User: How can a nanobody grip a largely helical surface where greasy side chains, which favour burial, lie among charges that favour water? The target is a recombinase, possibly a single domain of it.

Target sequence: MKGRNPTAEQKRFWDMLASNIGCVASRMDGFFDSQCSIHHIDGRTKPDAHWLVLPLSAGNHQDGTGAPGRIAVHPWKARFEARYGRQRDLLVWCIEQLQAQGFEVPDGALRAAGMLEHA

Starting nanobody: QVQLVESGGGMVQPGGSLRLSCAASGFTSDGISDSWVRRAPGKGPEWVSSIRIGGSNKLYADSVKGRFTISRDNAKNTLYLQMNSLKPEDTALYYCAKEYRIGGLYKRDWGQGTQVTVSS

Folding the sequences together gives this model.
Amino acid sequence: MKGRNPTAEQKRFWDMLASNIGCVASRMDGFFDSQCSIHHIDGRTKPDAHWLVLPLSAGNHQDGTGAPGRIAVHPWKARFEARYGRQRDLLVWCIEQLQAQGFEVPDGALRAAGMLEHA
Amino acid sequence: QVQLVESGGGMVQPGGSLRLSCAASGFTSDGISDSWVRRAPGKGPEWVSSIRIGGSNKLYADSVKGRFTISRDNAKNTLYLQMNSLKPEDTALYYCAKEYRIGGLYKRDWGQGTQVTVSS
């Protein structure tokens, strides 16, 4: 079963991540890599799936698709997280960087990341 | 709620060194990262450095790379920032922050800040 289509607001959030953060794994390794795509932390079918995302270079996204020596979340999730931290915490870091740069991050992303309080 | 107290600030000449400390107390359930943020006179907050829990990464702003070193003593629940080769532009109020989750909710607590002044 294929997942839901992203909303325009979700696509804008993805563009914010890719354009202003680039590959988050590369950021943690101390350099900027603008050649990245959107990785879904928990797949595409859950209600918040399109908010729970990370911008990752090919080599940090899927093994064998980029520069040698990069740790790819697929299939090496445990190694990836040992190196870079939990994926949801990386998302929080990305959102904080966007906010520090003055970008308005959609409430849906903030809520999915656990950055909004309960009502 | 986490209580944070910074110390170690002061006045120093350019080229000098200081070591900041941030003692944490109170309840924490799920730590994410510890950070240093500074606020220079008339400016907004500037992230300086972070040390992530659960990852091995120490992160630095470009303006401080090679001069500042972040570390943490888990037994004392204390965060440090070793600042070497200080410049006048490092003059700021330095705050520590602790990021954590409680009940699934993301939280960030701040200390009161410690002043660093670099001048002749």

Expert: It has to fit that surface while compensating polar groups for the water they lose. Every structure and binding outcome here is computed, not measured. Numbering runs sequentially along each chain, without an antibody scheme, and each step is compared with the parent, the best design so far.

User: Do glutamate 99 to lysine and arginine 101 to lysine, in the binder's CDR3 loop, favour binding?

Expert: They are predicted to disfavour it, so the start remains the parent. Neither design has a reliable placement on the target, so contacts cannot explain the difference.

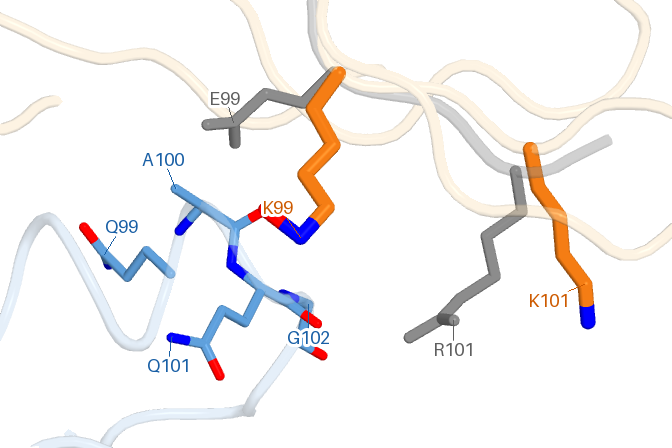
Glutamate 99 to lysine and arginine 101 to lysine near target Ala100 and Gln101, with old side chains gray, new ones orange and target residues blue. These views use one predicted model apiece and draw its polar contacts as dashes; the text follows the consensus of the predictions, so the two can differ.

User: How does tyrosine 106 to asparagine, in CDR3, affect affinity?

Expert: Predicted affinity decreases, and the tyrosine stays. A large aromatic side chain becomes a small amide, but the binder's position is too uncertain to identify any lost contact.

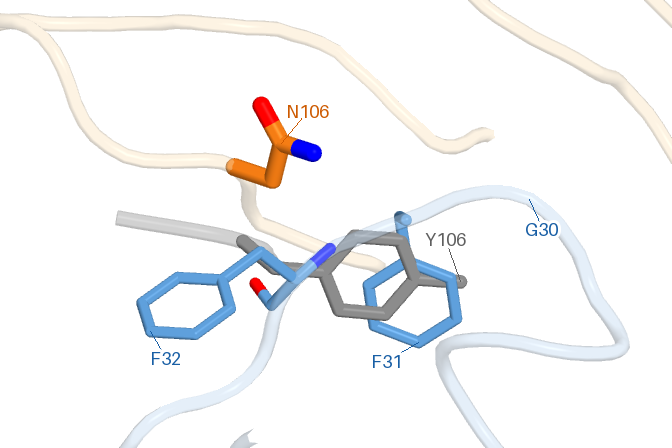
Tyrosine 106 to asparagine, with target Gly30, Phe31 and Phe32.

User: Would isoleucine 32 to asparagine in CDR1, with leucine 105 to histidine in CDR3, improve on the parent?

Expert: No, it is a predicted setback, and neither is kept. Both replacements add polarity, but there is still no dependable complex to interpret.

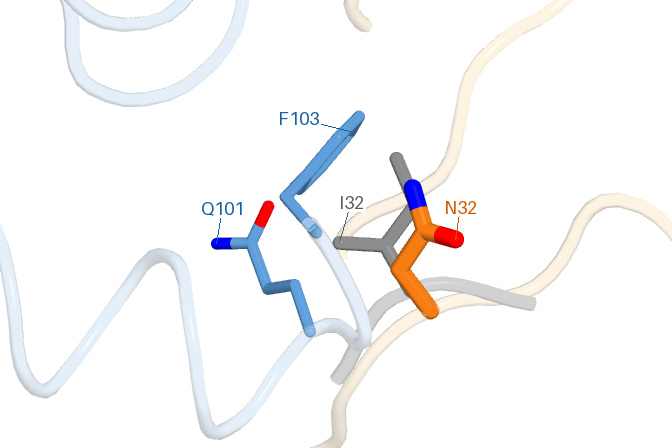
Isoleucine 32 to asparagine, with target Gln101 and Phe103.

User: Does serine 33 to phenylalanine, in CDR1, favour or disfavour binding?

Expert: It strongly favours predicted binding, and this variant becomes the parent. The nanobody now takes a defined position, with its Phe33 against target Met28 and Trp93. The ring probably supplies a hydrophobic anchor that the small, polar serine cannot.

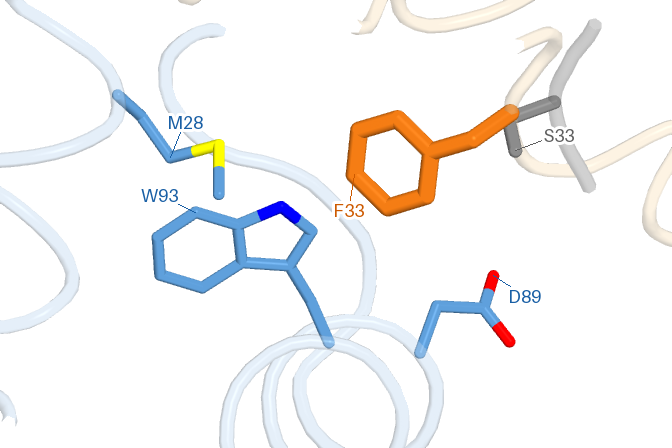
Serine 33 to phenylalanine, with target Met28, Asp89 and Trp93.

User: Evaluate the effect of arginine 52 to proline, in CDR2.

Expert: Modelled affinity falls sharply, so the parent stands. Binder Arg52 hydrogen-bonds to the backbone of target Ala82 and lies against Tyr84 and Gly85. Proline cannot donate that bond and may also distort the loop. The nanobody docks differently, with its Pro52 meeting target Gln97.

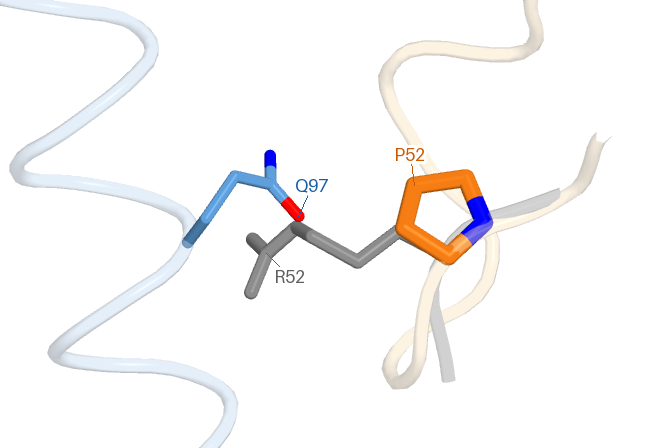
Arginine 52 to proline, with target Gln97.

User: Is phenylalanine 33 to glutamine, with leucine 105 to arginine, an improvement?

Expert: No, the prediction is far worse, and both are dropped. In the parent, Phe33 touches target Met28 and Trp93, and Leu105 touches target Glu117. The variant has no reliable placement. Losing the aromatic anchor is a plausible cause, though the arginine could contribute.

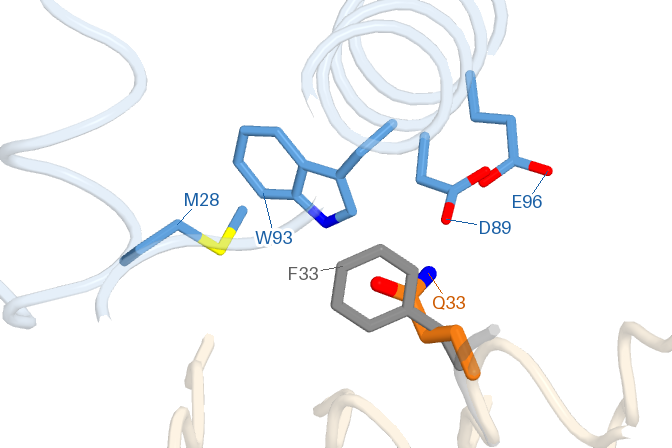
Phenylalanine 33 to glutamine, overlaid on the parent's pose, with target Met28 and Trp93.

User: Comment on whether asparagine 57 to serine, in CDR2, favours binding.

Expert: It strongly disfavours computed binding, so the asparagine stays. Binder Asn57 hydrogen-bonds to the backbones of target Met28 and Arg83. Serine still touches Met28 but makes neither bond, probably because it is too short. A new bond from binder Arg52 to the target's Arg83 backbone apparently does not compensate.

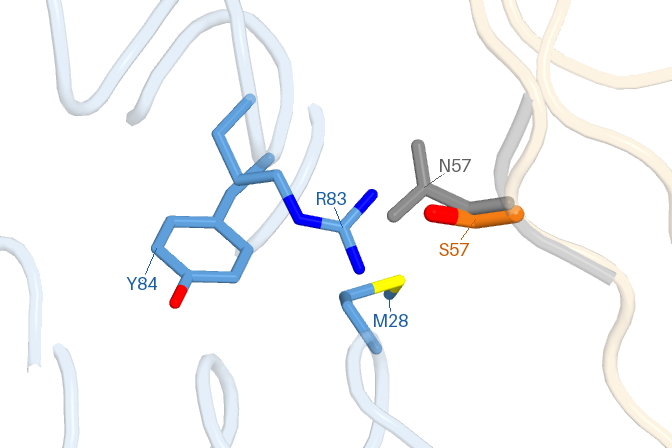
Asparagine 57 to serine, with target Met28, Arg83 and Tyr84.

User: What do isoleucine 32 to valine and arginine 52 to phenylalanine do to affinity?

Expert: Predicted affinity drops steeply, and the parent is retained. The binder shifts: its residue 32 moves from target Asp89 to Gln101, and its residue 52 leaves target Ala82, Tyr84 and Gly85 for Gln97. Binder Phe33 loses target Met28, while binder Asn57 and Arg101 lose their bonds to the backbones of target Met28 and Arg88, respectively. Neither replacement can be blamed alone.

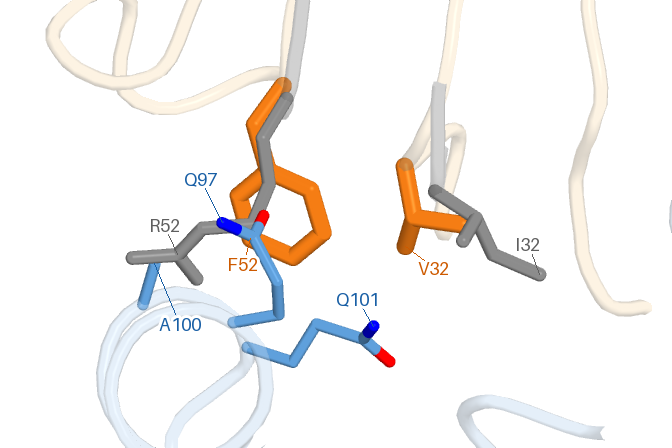
Isoleucine 32 to valine and arginine 52 to phenylalanine, with target Gln97, Ala100 and Gln101.

User: Would arginine 52 to phenylalanine, with glutamate 99 to arginine, improve on the parent?

Expert: Yes, it is a predicted improvement, and both are carried forward. Binder Glu99 sits near target Glu96, a like charge, whereas Arg99 forms a salt bridge with it and rests against target Val92. Binder Phe52 gives up the arginine's hydrogen bond but nestles among target Met28, Asp89, Leu90 and Trp93.

Elsewhere, binder Phe33 trades target Met28 for Val92 and Glu96, and binder Ser50 gains a hydrogen bond to target Trp93. The bonds to the target's Met28 and Arg88 backbones are again lost. Charge matching and hydrophobic burial probably outweigh those losses, though their shares are unknown. Where Phe52 lands seems to depend on its companion replacement.

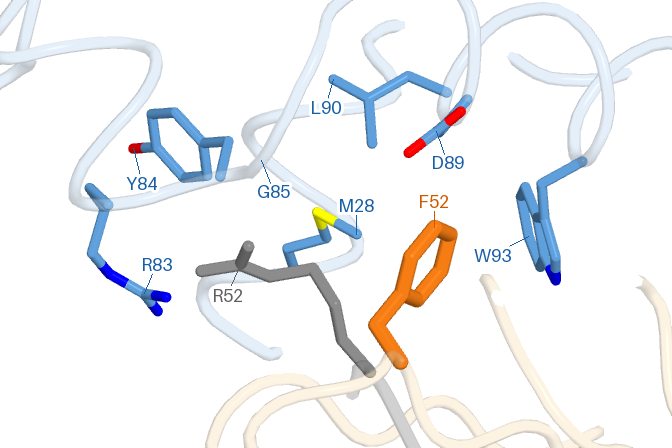
Arginine 52 to phenylalanine, with target Met28, Asp89, Leu90 and Trp93.

User: Do serine 35 to methionine in CDR1 and leucine 59 to aspartate in CDR2 favour binding?

Expert: They are predicted to disfavour it heavily, and neither is kept. Binder Met35 presses on target Glu96, which the serine only grazes. Binder Asp59 forms a salt bridge with target Arg27, replacing leucine's packing against Arg27, Met28 and Trp93. The binder's framework Trp47 exchanges target Trp93 for Ala100, and its Ser50 loses the bond to Trp93. The new contacts seem poor payment for uncovering that hydrophobic patch.

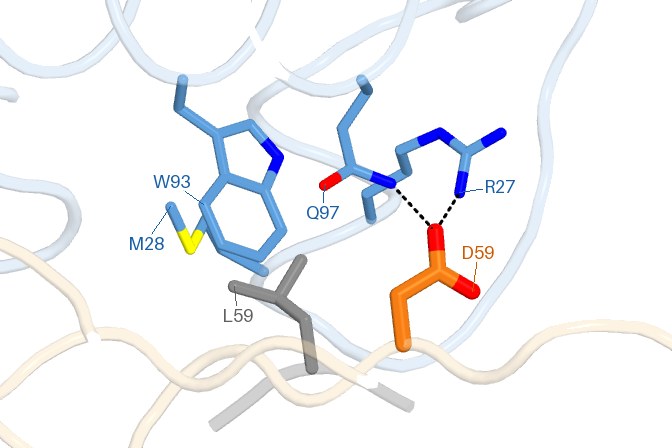
Leucine 59 to aspartate, with target Arg27, Met28 and Trp93.

User: Evaluate asparagine 57 to valine together with arginine 108 to tyrosine, the latter in CDR3.

Expert: Computed affinity decreases greatly, leaving the parent unchanged. Binder Val57 still touches target Met28 but cannot make asparagine's hydrogen bonds to the backbone and side chain of target Arg83. Binder Tyr108 touches target Glu96 without arginine's salt bridge. Packing alone appears insufficient at one or both positions.

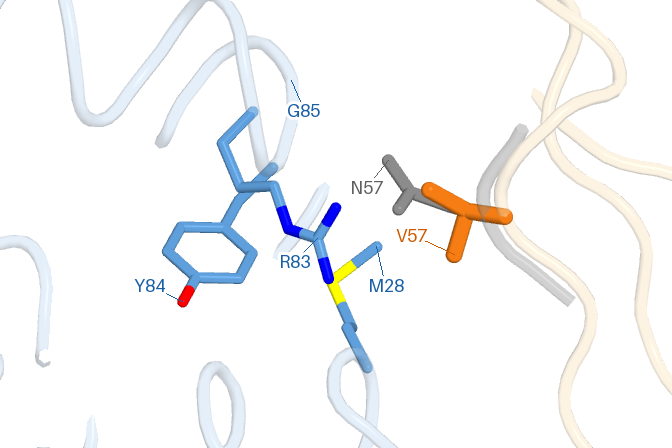
Asparagine 57 to valine, with target Met28 and Arg83.

User: Is isoleucine 32 to arginine, with serine 50 to lysine in CDR2, better than the parent?

Expert: No, it is a large predicted setback, and both are discarded. The parent's Ile32 lies against target Asp89 and Val92, and its Ser50 bonds to target Trp93. The variant cannot be placed with confidence, perhaps because long, charged side chains crowd these sites.

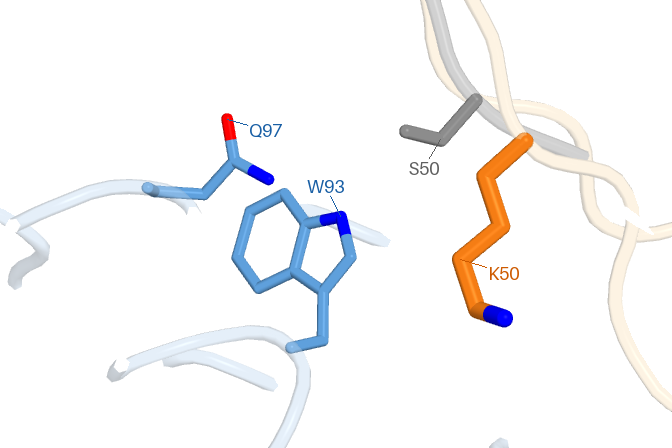
Serine 50 to lysine, with target Trp93 and Gln97.

User: Do phenylalanine 52 to glutamine and asparagine 57 to aspartate favour or disfavour binding?

Expert: They strongly disfavour modelled binding, so the parent stays. No trustworthy arrangement emerges. Glutamine removes the ring lying against target Met28, Leu90 and Trp93, while aspartate lacks the amide that can donate a bond to the target's Arg83 backbone. Either loss could matter.

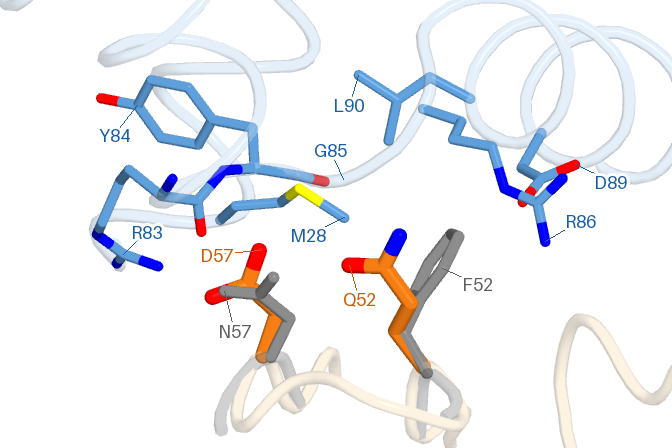
Phenylalanine 52 to glutamine and asparagine 57 to aspartate, overlaid on the parent's pose, with target Met28, Arg83 and Leu90.

User: How do serine 35 to glycine and serine 50 to glycine affect affinity?

Expert: Expected affinity is much lower, and both serines are retained. Neither glycine keeps a stable contact, so the light touch on target Glu96 and the hydrogen bond and packing with target Trp93 disappear. Binder Leu59 also leaves target Arg27. The missing bond and extra backbone flexibility may both contribute.

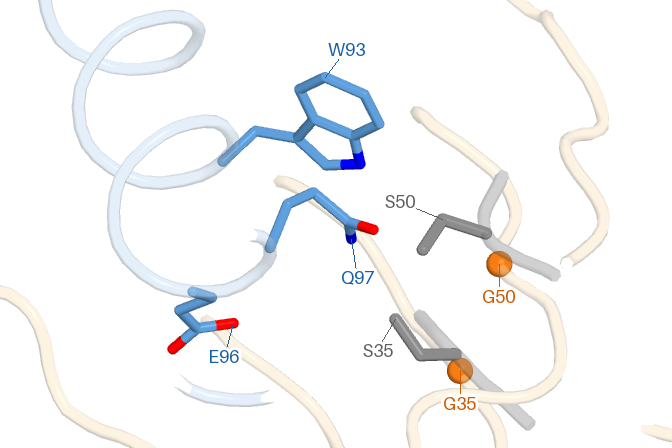
Serine 35 to glycine and serine 50 to glycine, with target Trp93, Glu96 and Gln97.

User: Would isoleucine 32 to valine, with glycine 55 to threonine in CDR2, be an improvement?

Expert: Yes, predicted binding improves, and this becomes the parent. Binder Val32 keeps contact with target Asp89 but loses Val92. Binder Thr55 brushes the target from Glu81 to Gly85, where glycine has no lasting contact. Such light touches do not clearly explain the gain, and neither replacement can take sole credit.

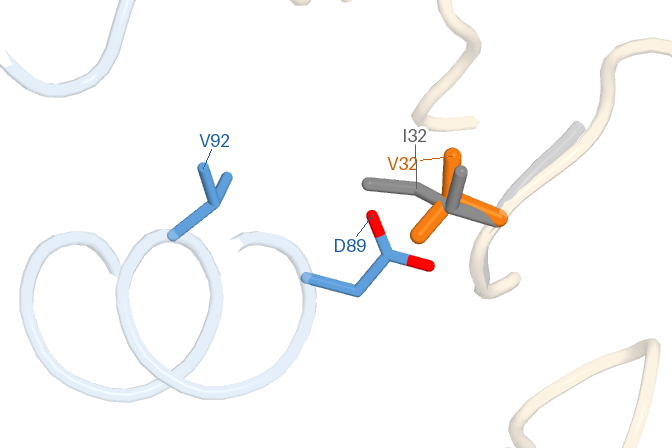
Isoleucine 32 to valine, with target Asp89 and Val92.

User: Does leucine 105 to serine favour or disfavour binding?

Expert: It is predicted to do neither, so the leucine stays. Binder Leu105 rests on target Gly114 and Glu117, whereas serine only skims Gly114. Binder Ser50 meanwhile gains packing against target Trp93. The leucine's contacts with this target loop seem dispensable.

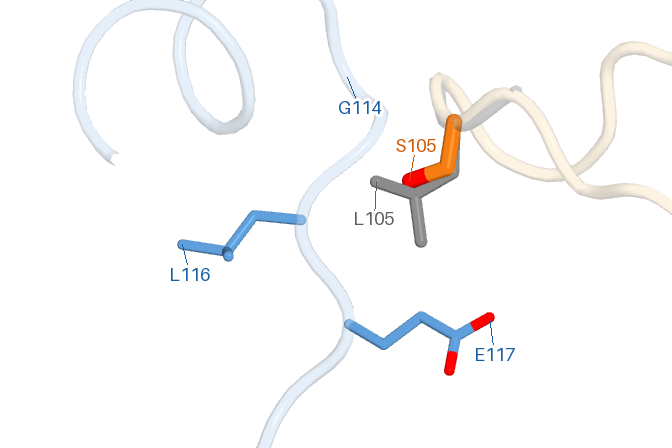
Leucine 105 to serine, with target Gly114, Leu116 and Glu117.

User: Which design ranks highest overall?

Expert: The current parent, which differs from the start by Val32, Phe33, Phe52, Thr55 and Arg99. Its predicted binding is far better than the start's, and its interface is modelled with confidence.

Its sequence: QVQLVESGGGMVQPGGSLRLSCAASGFTSDGVFDSWVRRAPGKGPEWVSSIFIGTSNKLYADSVKGRFTISRDNAKNTLYLQMNSLKPEDTALYYCAKRYRIGGLYKRDWGQGTQVTVSS

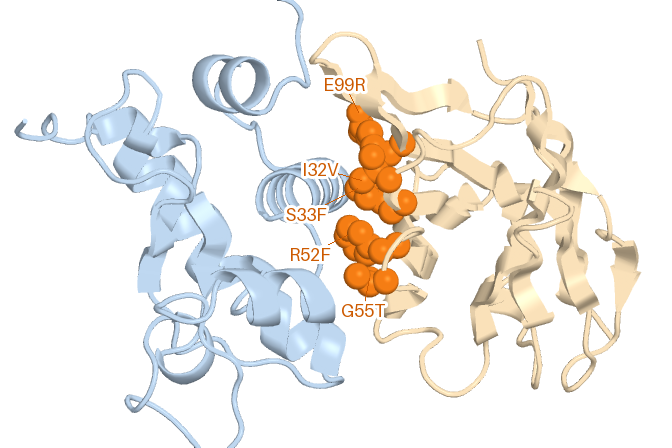
The whole complex, with the target pale blue, the binder pale orange and side chains that differ from the start as orange spheres.

User: What does this target want from a binder?

Expert: The predictions favour hydrophobic cover around target Met28 and Trp93, supplied by aromatic rings at binder positions 33 and 52, with the binder's Trp47 and Leu59 alongside. They also favour compact hydrogen-bonding side chains: binder Ser50 for target Trp93, and binder Asn57 for target Arg83.

The target's acids suit positive partners, with binder Arg99 and Arg108 pairing with Glu96, and binder Arg101 with Asp89, despite target Arg86 nearby. Binder Tyr106 adds packing and hydrogen bonds to target Asp89 and Gly114. Single replacements support the binder's Phe33 and Asn57 contacts most directly, while its position 105 tolerates serine.

The predictions argue against shortening binder Asn57 or placing proline at 52. Paired replacements also suggest avoiding an acid facing target Glu96, polar substitutes at binder positions 33, 52 and 59, and lysine or glycine at 50.